Designing a minibinder against a DjlA N-terminal domain protein

The target is a co-chaperone DjlA N-terminal domain-containing protein from Planctomycetia. Its site is mostly helical, with hydrophobic side chains alongside acidic and polar ones. A 78-residue minibinder meets it through helices 1 and 3.

Target sequence: MSVMHQVEILRAACCVAGIDGDTTDRERRLLTHLADQIGVGQASLQAMIDRAERDKSFCDEQFLLLKTRPDKTLGILLKVALADRKLGDDECQVLQQFAERLGLAAERFRGVLEQAKREIESRRKGAD

Starting binder: RREEEERRLRRAARRSFRRAIRFLSRFRRNPALRRAAAAGASGPPSPSPYARRVYRAYRRAMKLFLLYSLVLYVFLEQ

The two are predicted to dock like this:
């Protein structure tokens, strides 16, 4: 995964954490670990967190980036949901409703779901 | 070391993610909860304390679902 993609994900995560105008200590620790993992410095992370808490247009921009790539965004959610167990029918319905909010047709949702299943199955067969 | 803390954070994130998904699933299946959240979101005239609590619980579950999905994705793809 490229550094630019990872930074995009970090910015989106900061915006989700700060959506209510307050980032909790637990969320801050999590974001700090994520930033360290991808090589983003402490000052840059703090600036992202501060901006996410006070600047709605910054967050609207980050959320728009997720909405303009709905199959990629949904693929992220599905891989995470499938990583440790099979997807229950109710959980699949939650994700399908979210996919509809992203503008994905039901046929496209099924395609993204099947791709995510194949990717997770491949990881399990080759996983250590 | 940082690797031990990362594993602890990853486990906690996964638990939070699953809890949020379970709440959203129950919310989706229960029309009374959906109506309560809609009432709690409307604002004045004063919605009941119950309606506001349901709305805030829904907003928090959605927040946690999205936040921990993004965090877990970076961990998964490393």
């Amino acid at each position: 995964m490229s550094v630019m993609h990872q930074v995009e994900i970090l910015r989106a995560a900061c915006c989700v954490a700060g959506i209510d105008g307050d980032t909790t200590d637990r969320e801050r620790r999590l974001l700090t670990h994520l930033a360290d993992q991808i090589g983003v410095g402490q000052a840059s992370l703090q600036a992202m967190i501060d901006r996410a808490e006070r600047d709605k247009s910054f967050c609207d921009e980050q959320f728009l980036l997720l909405k303009t790539r709905p199959d990629k965004t949904l693929g992220i959610l599905l891989k995470v949901a499938l990583a440790d167990r099979k997807l229950g029918d109710d959980e699949c319905q939650v994700l399908q409703q979210f996919a509809e909010r992203l503008g994905l047709a039901a046929e496209r949702f099924r395609g993204v779901l099947e791709q995510a299943k194949r990717e997770i199955e491949s990881r399990r067969k080759g996983a250590d | 070391r940082r690797e031990e803390e990362e594993r602890r954070l990853r486990r906690a994130a996964r638990r939070s993610f699953r809890r949020a998904i379970r709440f959203l699933s129950r919310f989706r299946r229960n029309p009374a909860l959906r109506r309560a959240a809609a009432a709690g979101a409307s604002g004045p005239p004063s919605p009941s304390p119950y309606a506001r609590r349901v709305y805030r619980a829904y907003r928090r579950a959605m927040k946690l679902f999205l936040l921990y999905s993004l965090v877990l994705y970076v961990f998964l793809e490393q």

Every structure and binding verdict here is computed, not measured. Each candidate is compared with the parent sequence, the best design so far. Replaced residues belong to the binder, and the residues they touch belong to the target.

1. R2 in helix 1 grazes the target's D36, while F65 in helix 3 rests against L77, L95 and F98. Can I order R2->Q with F65->Y without worrying about predicted binding? Result: No, predicted binding drops sharply. No reliable pose emerges. A hydroxyl may be unwelcome among these hydrophobic partners, though neither replacement is tested alone.

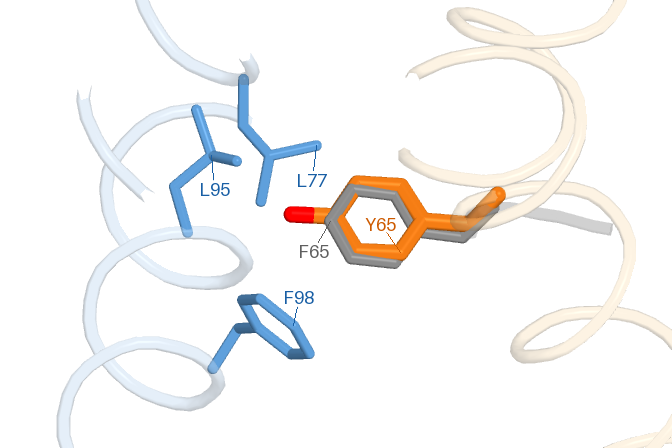
F65->Y beside target L77, L95 and F98, with the old side chain gray, the new one orange and target residues blue. Only one of the repeated predictions is pictured each time, with dashes for its possible hydrogen bonds; the text goes by what most predictions agree on, which may be fewer bonds.

2. L24 touches the target's V94, L66 meets V16 and F98, and V74 meets I9 and L34. I'm curious: do L24->T, L66->V and V74->A leave the target more firmly bound in the model? Result: No, it is predicted to be bound less firmly, and the pose is uncertain. All three side chains shrink, probably leaving hydrophobic surface uncovered.

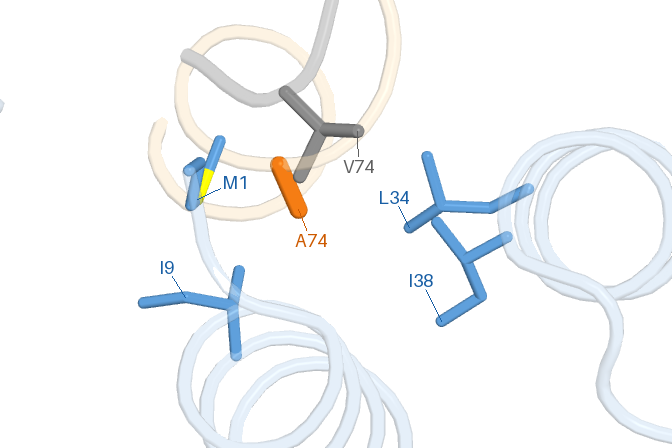
V74->A, overlaid on the parent's pose, near target I9, L34 and I38.

3. R59 skims the target's D20. In helix 3, L67 lies against A13, V16, A17 and E27, and L70 against I9, A12 and A13. Claim: R59->L, L67->E and L70->Q make a better predicted binder. Agree or disagree? Result: Disagree; it is predicted to bind far worse, with no dependable pose. Polar groups probably suit this greasy patch poorly, and the target's E27 could repel the new glutamate.

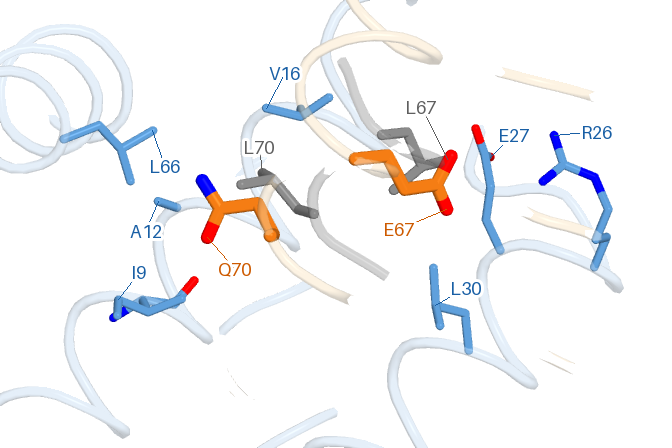
L67->E and L70->Q near target I9, A12, V16 and E27.

4. K63 forms a salt bridge with the target's E27 and a hydrogen bond to A17's backbone. L76 touches K79 and R123. What is the predicted effect of K63->F and L76->Y on complex formation? Result: It is predicted to be strongly disfavored, and the binder cannot be placed reliably. Phenylalanine can make neither of lysine's polar bonds, a plausible cause.

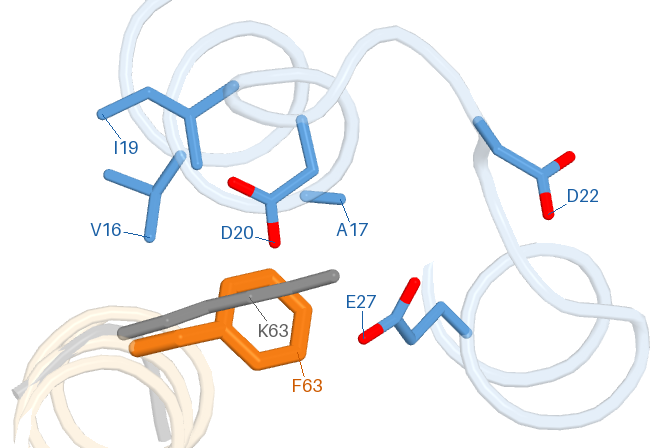
K63->F, overlaid on the parent's pose, near target A17, D20 and E27.

5. Late in helix 3, Y73 touches the target's M1 and I76, and V74 touches I9 and L34. Would one anticipate weaker predicted binding from Y73->Q with V74->I? Result: No; better binding is predicted, and both replacements join the parent sequence. Q73 contacts I9 and I76 and hydrogen-bonds to the target's T73, while I74 additionally reaches L10. The new bond, the fuller packing or both may account for the gain.

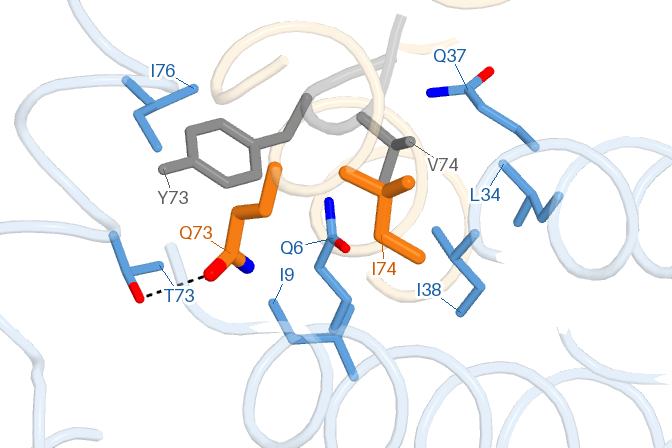
Y73->Q and V74->I near target I9, L34, T73 and I76.

6. R22 brushes the target's E91, R28 pairs with D90 and touches Q93 and V94, and L72 rests on V80. Is the R22->N, R28->Q, L72->F candidate predicted to bind less well? Result: Yes, less well in the model. Q28 trades the salt bridge for a hydrogen bond to Q97, and F72 adds contact with L77. Losing positive charge near acidic residues may hurt, as may the binder's Q73 losing its bond to T73.

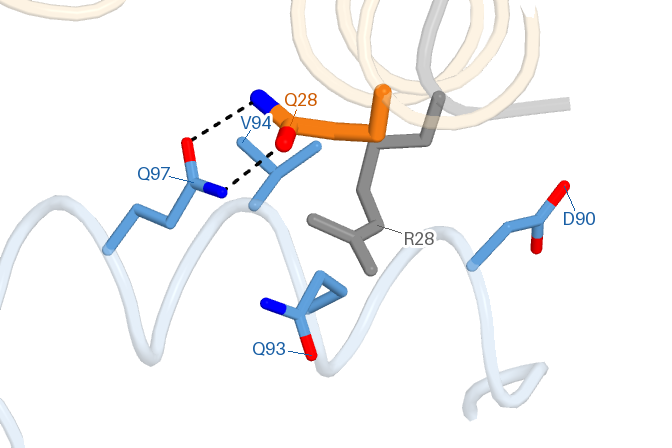
R28->Q near target D90, Q93, V94 and Q97.

7. R2 lightly touches the target's D36 and Q37, and S25 in helix 1 sits against D90 and E91. Can I order R2->H with S25->A without fearing a predicted loss? Result: Yes, binding is expected to improve, and both are carried forward. H2 makes no lasting contact, A25 keeps serine's partners, and the binder's R28 gains a hydrogen bond to Q97. Alanine may steady the helix while fitting a close approach.

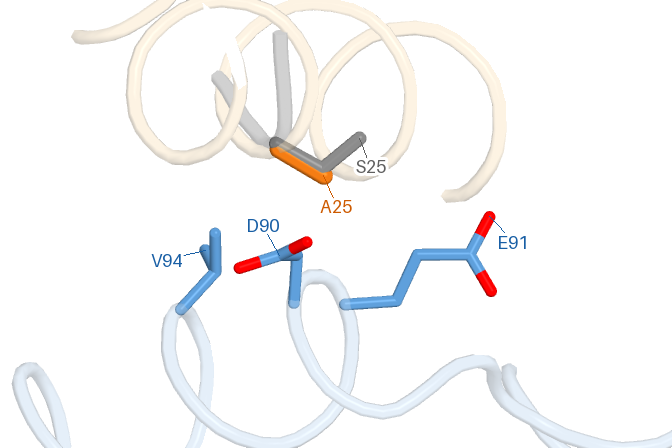
S25->A near target D90, E91 and V94.

8. I21 touches the target's E91 and L95, and A25, a turn along, touches D90 and E91. Do I21->L and A25->Y give a firmer modelled grip? Result: No, the predicted grip is much weaker. The binder shifts, L21 loses L95, and Y25 finds no stable partner. The ring is probably too large for this spot.

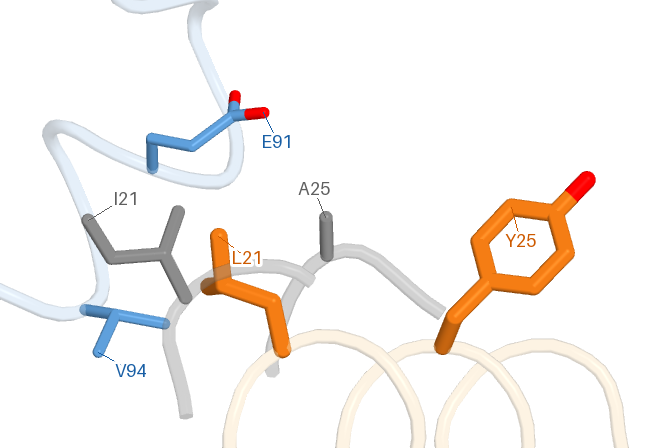
I21->L and A25->Y, with the designs superimposed, near target E91 and V94.

9. L24 covers the target's V94, V54 has no regular partner, and R59 forms a salt bridge with D20. Claim: L24->K, V54->A and R59->K improve predicted binding. Agree or disagree? Result: Disagree; predicted binding is far worse. K24 still touches V94 and hydrogen-bonds to Q93, but K59 loses D20. That lost pairing, or a charge beside hydrophobic V94, could be responsible.

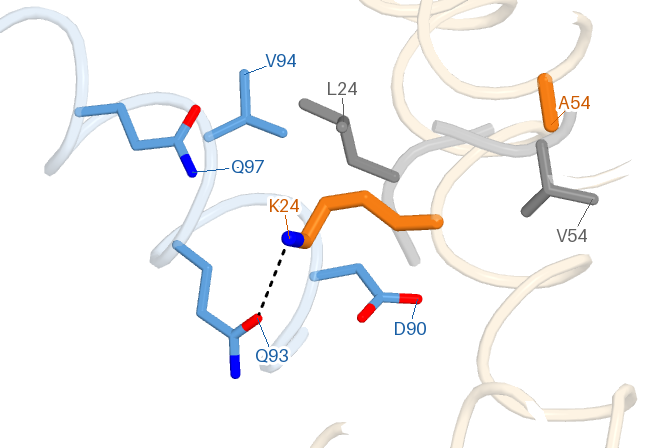
L24->K and V54->A, with the designs superimposed, and target Q93, V94 and Q97.

10. F65 contacts the target's L95 and F98, and neighboring L66 contacts V16 and F98. What do you predict for complex formation with F65->M and L66->I? Result: It is predicted to be disfavored. I66 keeps both partners, but M65 loses L95. Methionine may fill this space less completely than a flat ring.

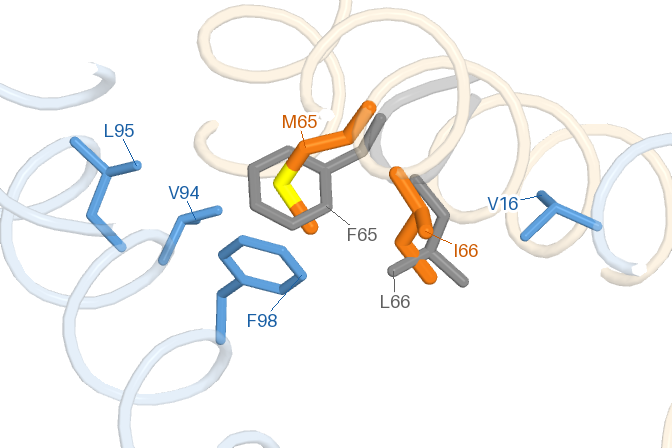
F65->M and L66->I near target V16, L95 and F98.

11. A25 sits against the target's D90 and E91, R28 bonds to D90 and Q97, and R59 pairs with D20. Would one anticipate weaker predicted binding from A25->R, R28->Q and R59->N? Result: Yes, much weaker binding is predicted, and no trustworthy pose is found. Two salt-bridging arginines are gone, and the new one may crowd position 25 despite the acids nearby.

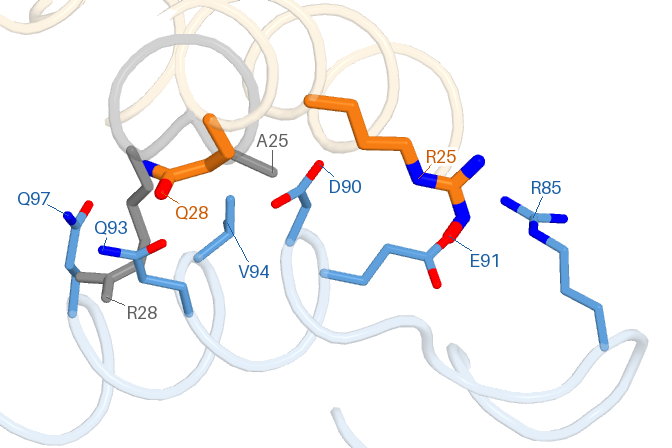
A25->R and R28->Q near target D90, E91 and Q97.

12. F17 in helix 1 lies on the target's L77 and V80, and terminal Q78 makes a backbone hydrogen bond with M1. Does the F17->Y, Q78->H candidate bind less well in the model? Result: Yes, it is predicted to bind far less well. Y17 hydrogen-bonds to L77's backbone, H78 loses M1, and the binder's I21 and R28 lose contacts. Accommodating the hydroxyl may disturb helix 1.

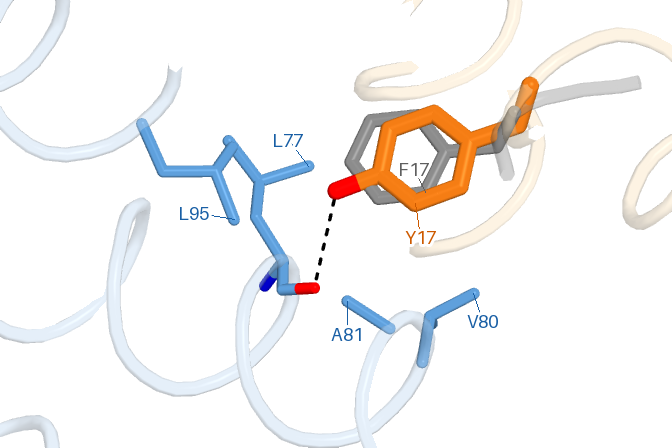
F17->Y near target L77, V80, A81 and L95.

13. F65 meets the target's L95 and F98, while V71 in the same helix meets L30 and L34. Can I order F65->V with V71->F and expect binding to hold? Result: No, predicted binding falls steeply. V65 loses L95, and F71 gains no partners. The first may leave a gap and the second may crowd the interface.

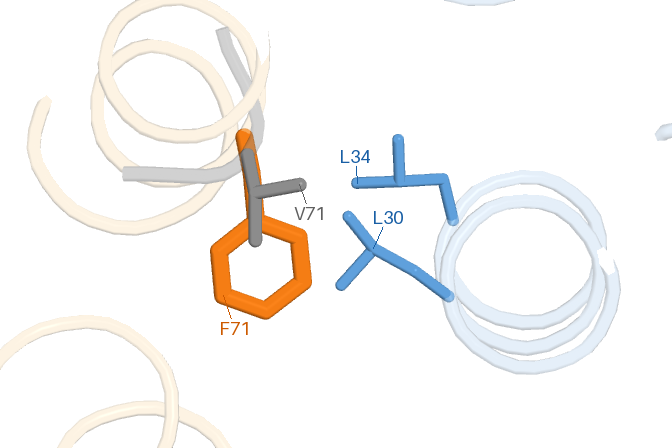
V71->F near target L30 and L34.

14. R18 bonds to the target's D84 and V80's backbone and touches A81. R28 bonds to D90 and Q97. I'm curious whether R18->L and R28->H tighten predicted binding. Result: No, the target is predicted to be held about as firmly, so the parent sequence stays. L18 keeps only A81, and H28 touches D90 and Q93. Both salt bridges vanish, so they seem dispensable here, perhaps offset by new hydrogen bonds from the binder's H2 and E77.

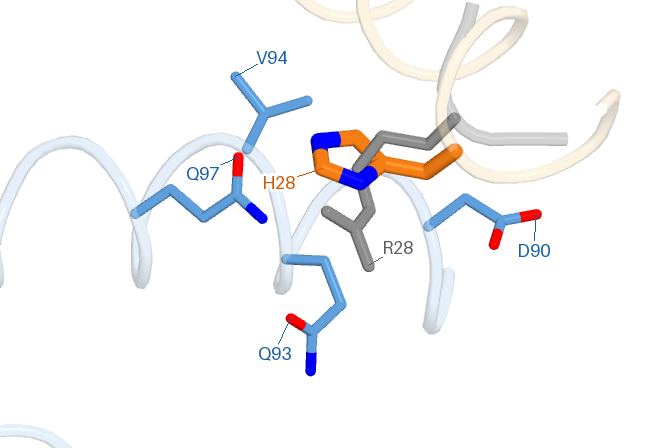
R28->H near target D90, Q93, V94 and Q97.

15. I21 touches the target's E91 and L95, and M62 has no consistent partner. E77, in the binder's tail, touches M1 and I76 and pairs with K72. Claim: I21->V, M62->Q and E77->S make a better predicted binder. Agree or disagree? Result: Agree, it is predicted to bind better, and all three are kept. V21 retains only E91, S77 only M1, and Q62 stays free. The contacts do not readily explain the gain, although the binder's F17 now reaches L95.

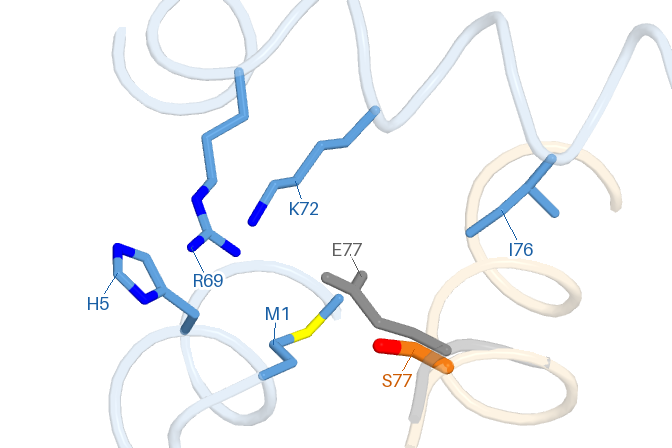
E77->S near target M1, K72 and I76.

16. V21 touches the target's E91, R28 pairs with D90, and L66 meets V16 and F98. How are V21->M, R28->Y and L66->Y predicted to affect complex formation? Result: It is predicted to be disfavored. M21 adds A81, L87 and L95, Y28 exchanges D90 for V94 and Q97, and Y66 hydrogen-bonds to R101. Yet the binder's F17 loses L95, so the added bulk may displace useful packing.

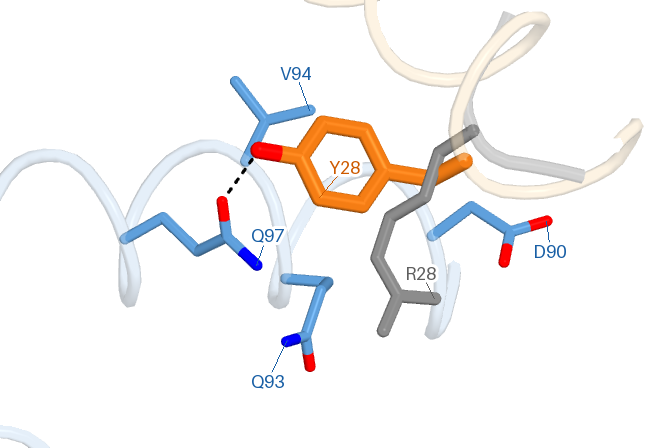
R28->Y near target D90, Q93, V94 and Q97.

Candidate 15 is the best overall, with a confidently modelled interface and far better predicted binding than the start. It carries R2->H, I21->V, S25->A, M62->Q, Y73->Q, V74->I and E77->S.

Final binder: RHEEEERRLRRAARRSFRRAVRFLARFRRNPALRRAAAAGASGPPSPSPYARRVYRAYRRAQKLFLLYSLVLQIFLSQ

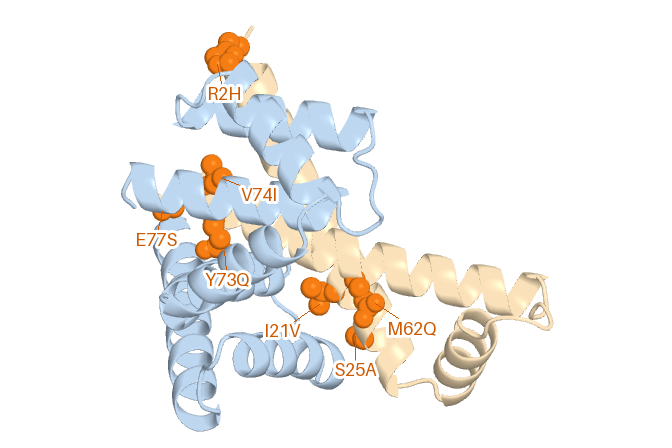
The final complex, with the target pale blue, the binder pale orange and side chains that differ from the start as orange spheres.

Because replacements always come in groups, the preferences at individual positions are inferences. The predictions favor a hydrophobic face on binder helix 3: F65 and L66 against the target's F98, L67 and L70 against A13, and V71 and I74 against L34. They also favor binder K63 paired with the target's E27, and Q73 bonding near its T73. Arginine at binder position 59 seems worth keeping, since every candidate that replaces it fares far worse.

On helix 1, the predictions favor F17 against the target's L77 and L95, L24 over V94, and small side chains at 21 and 25 facing E91. The salt bridges at binder positions 18 and 28 appear negotiable. The models argue against tyrosine at 17 or 65, bulk at 25 or 71, and smaller or polar side chains on the hydrophobic face of helix 3.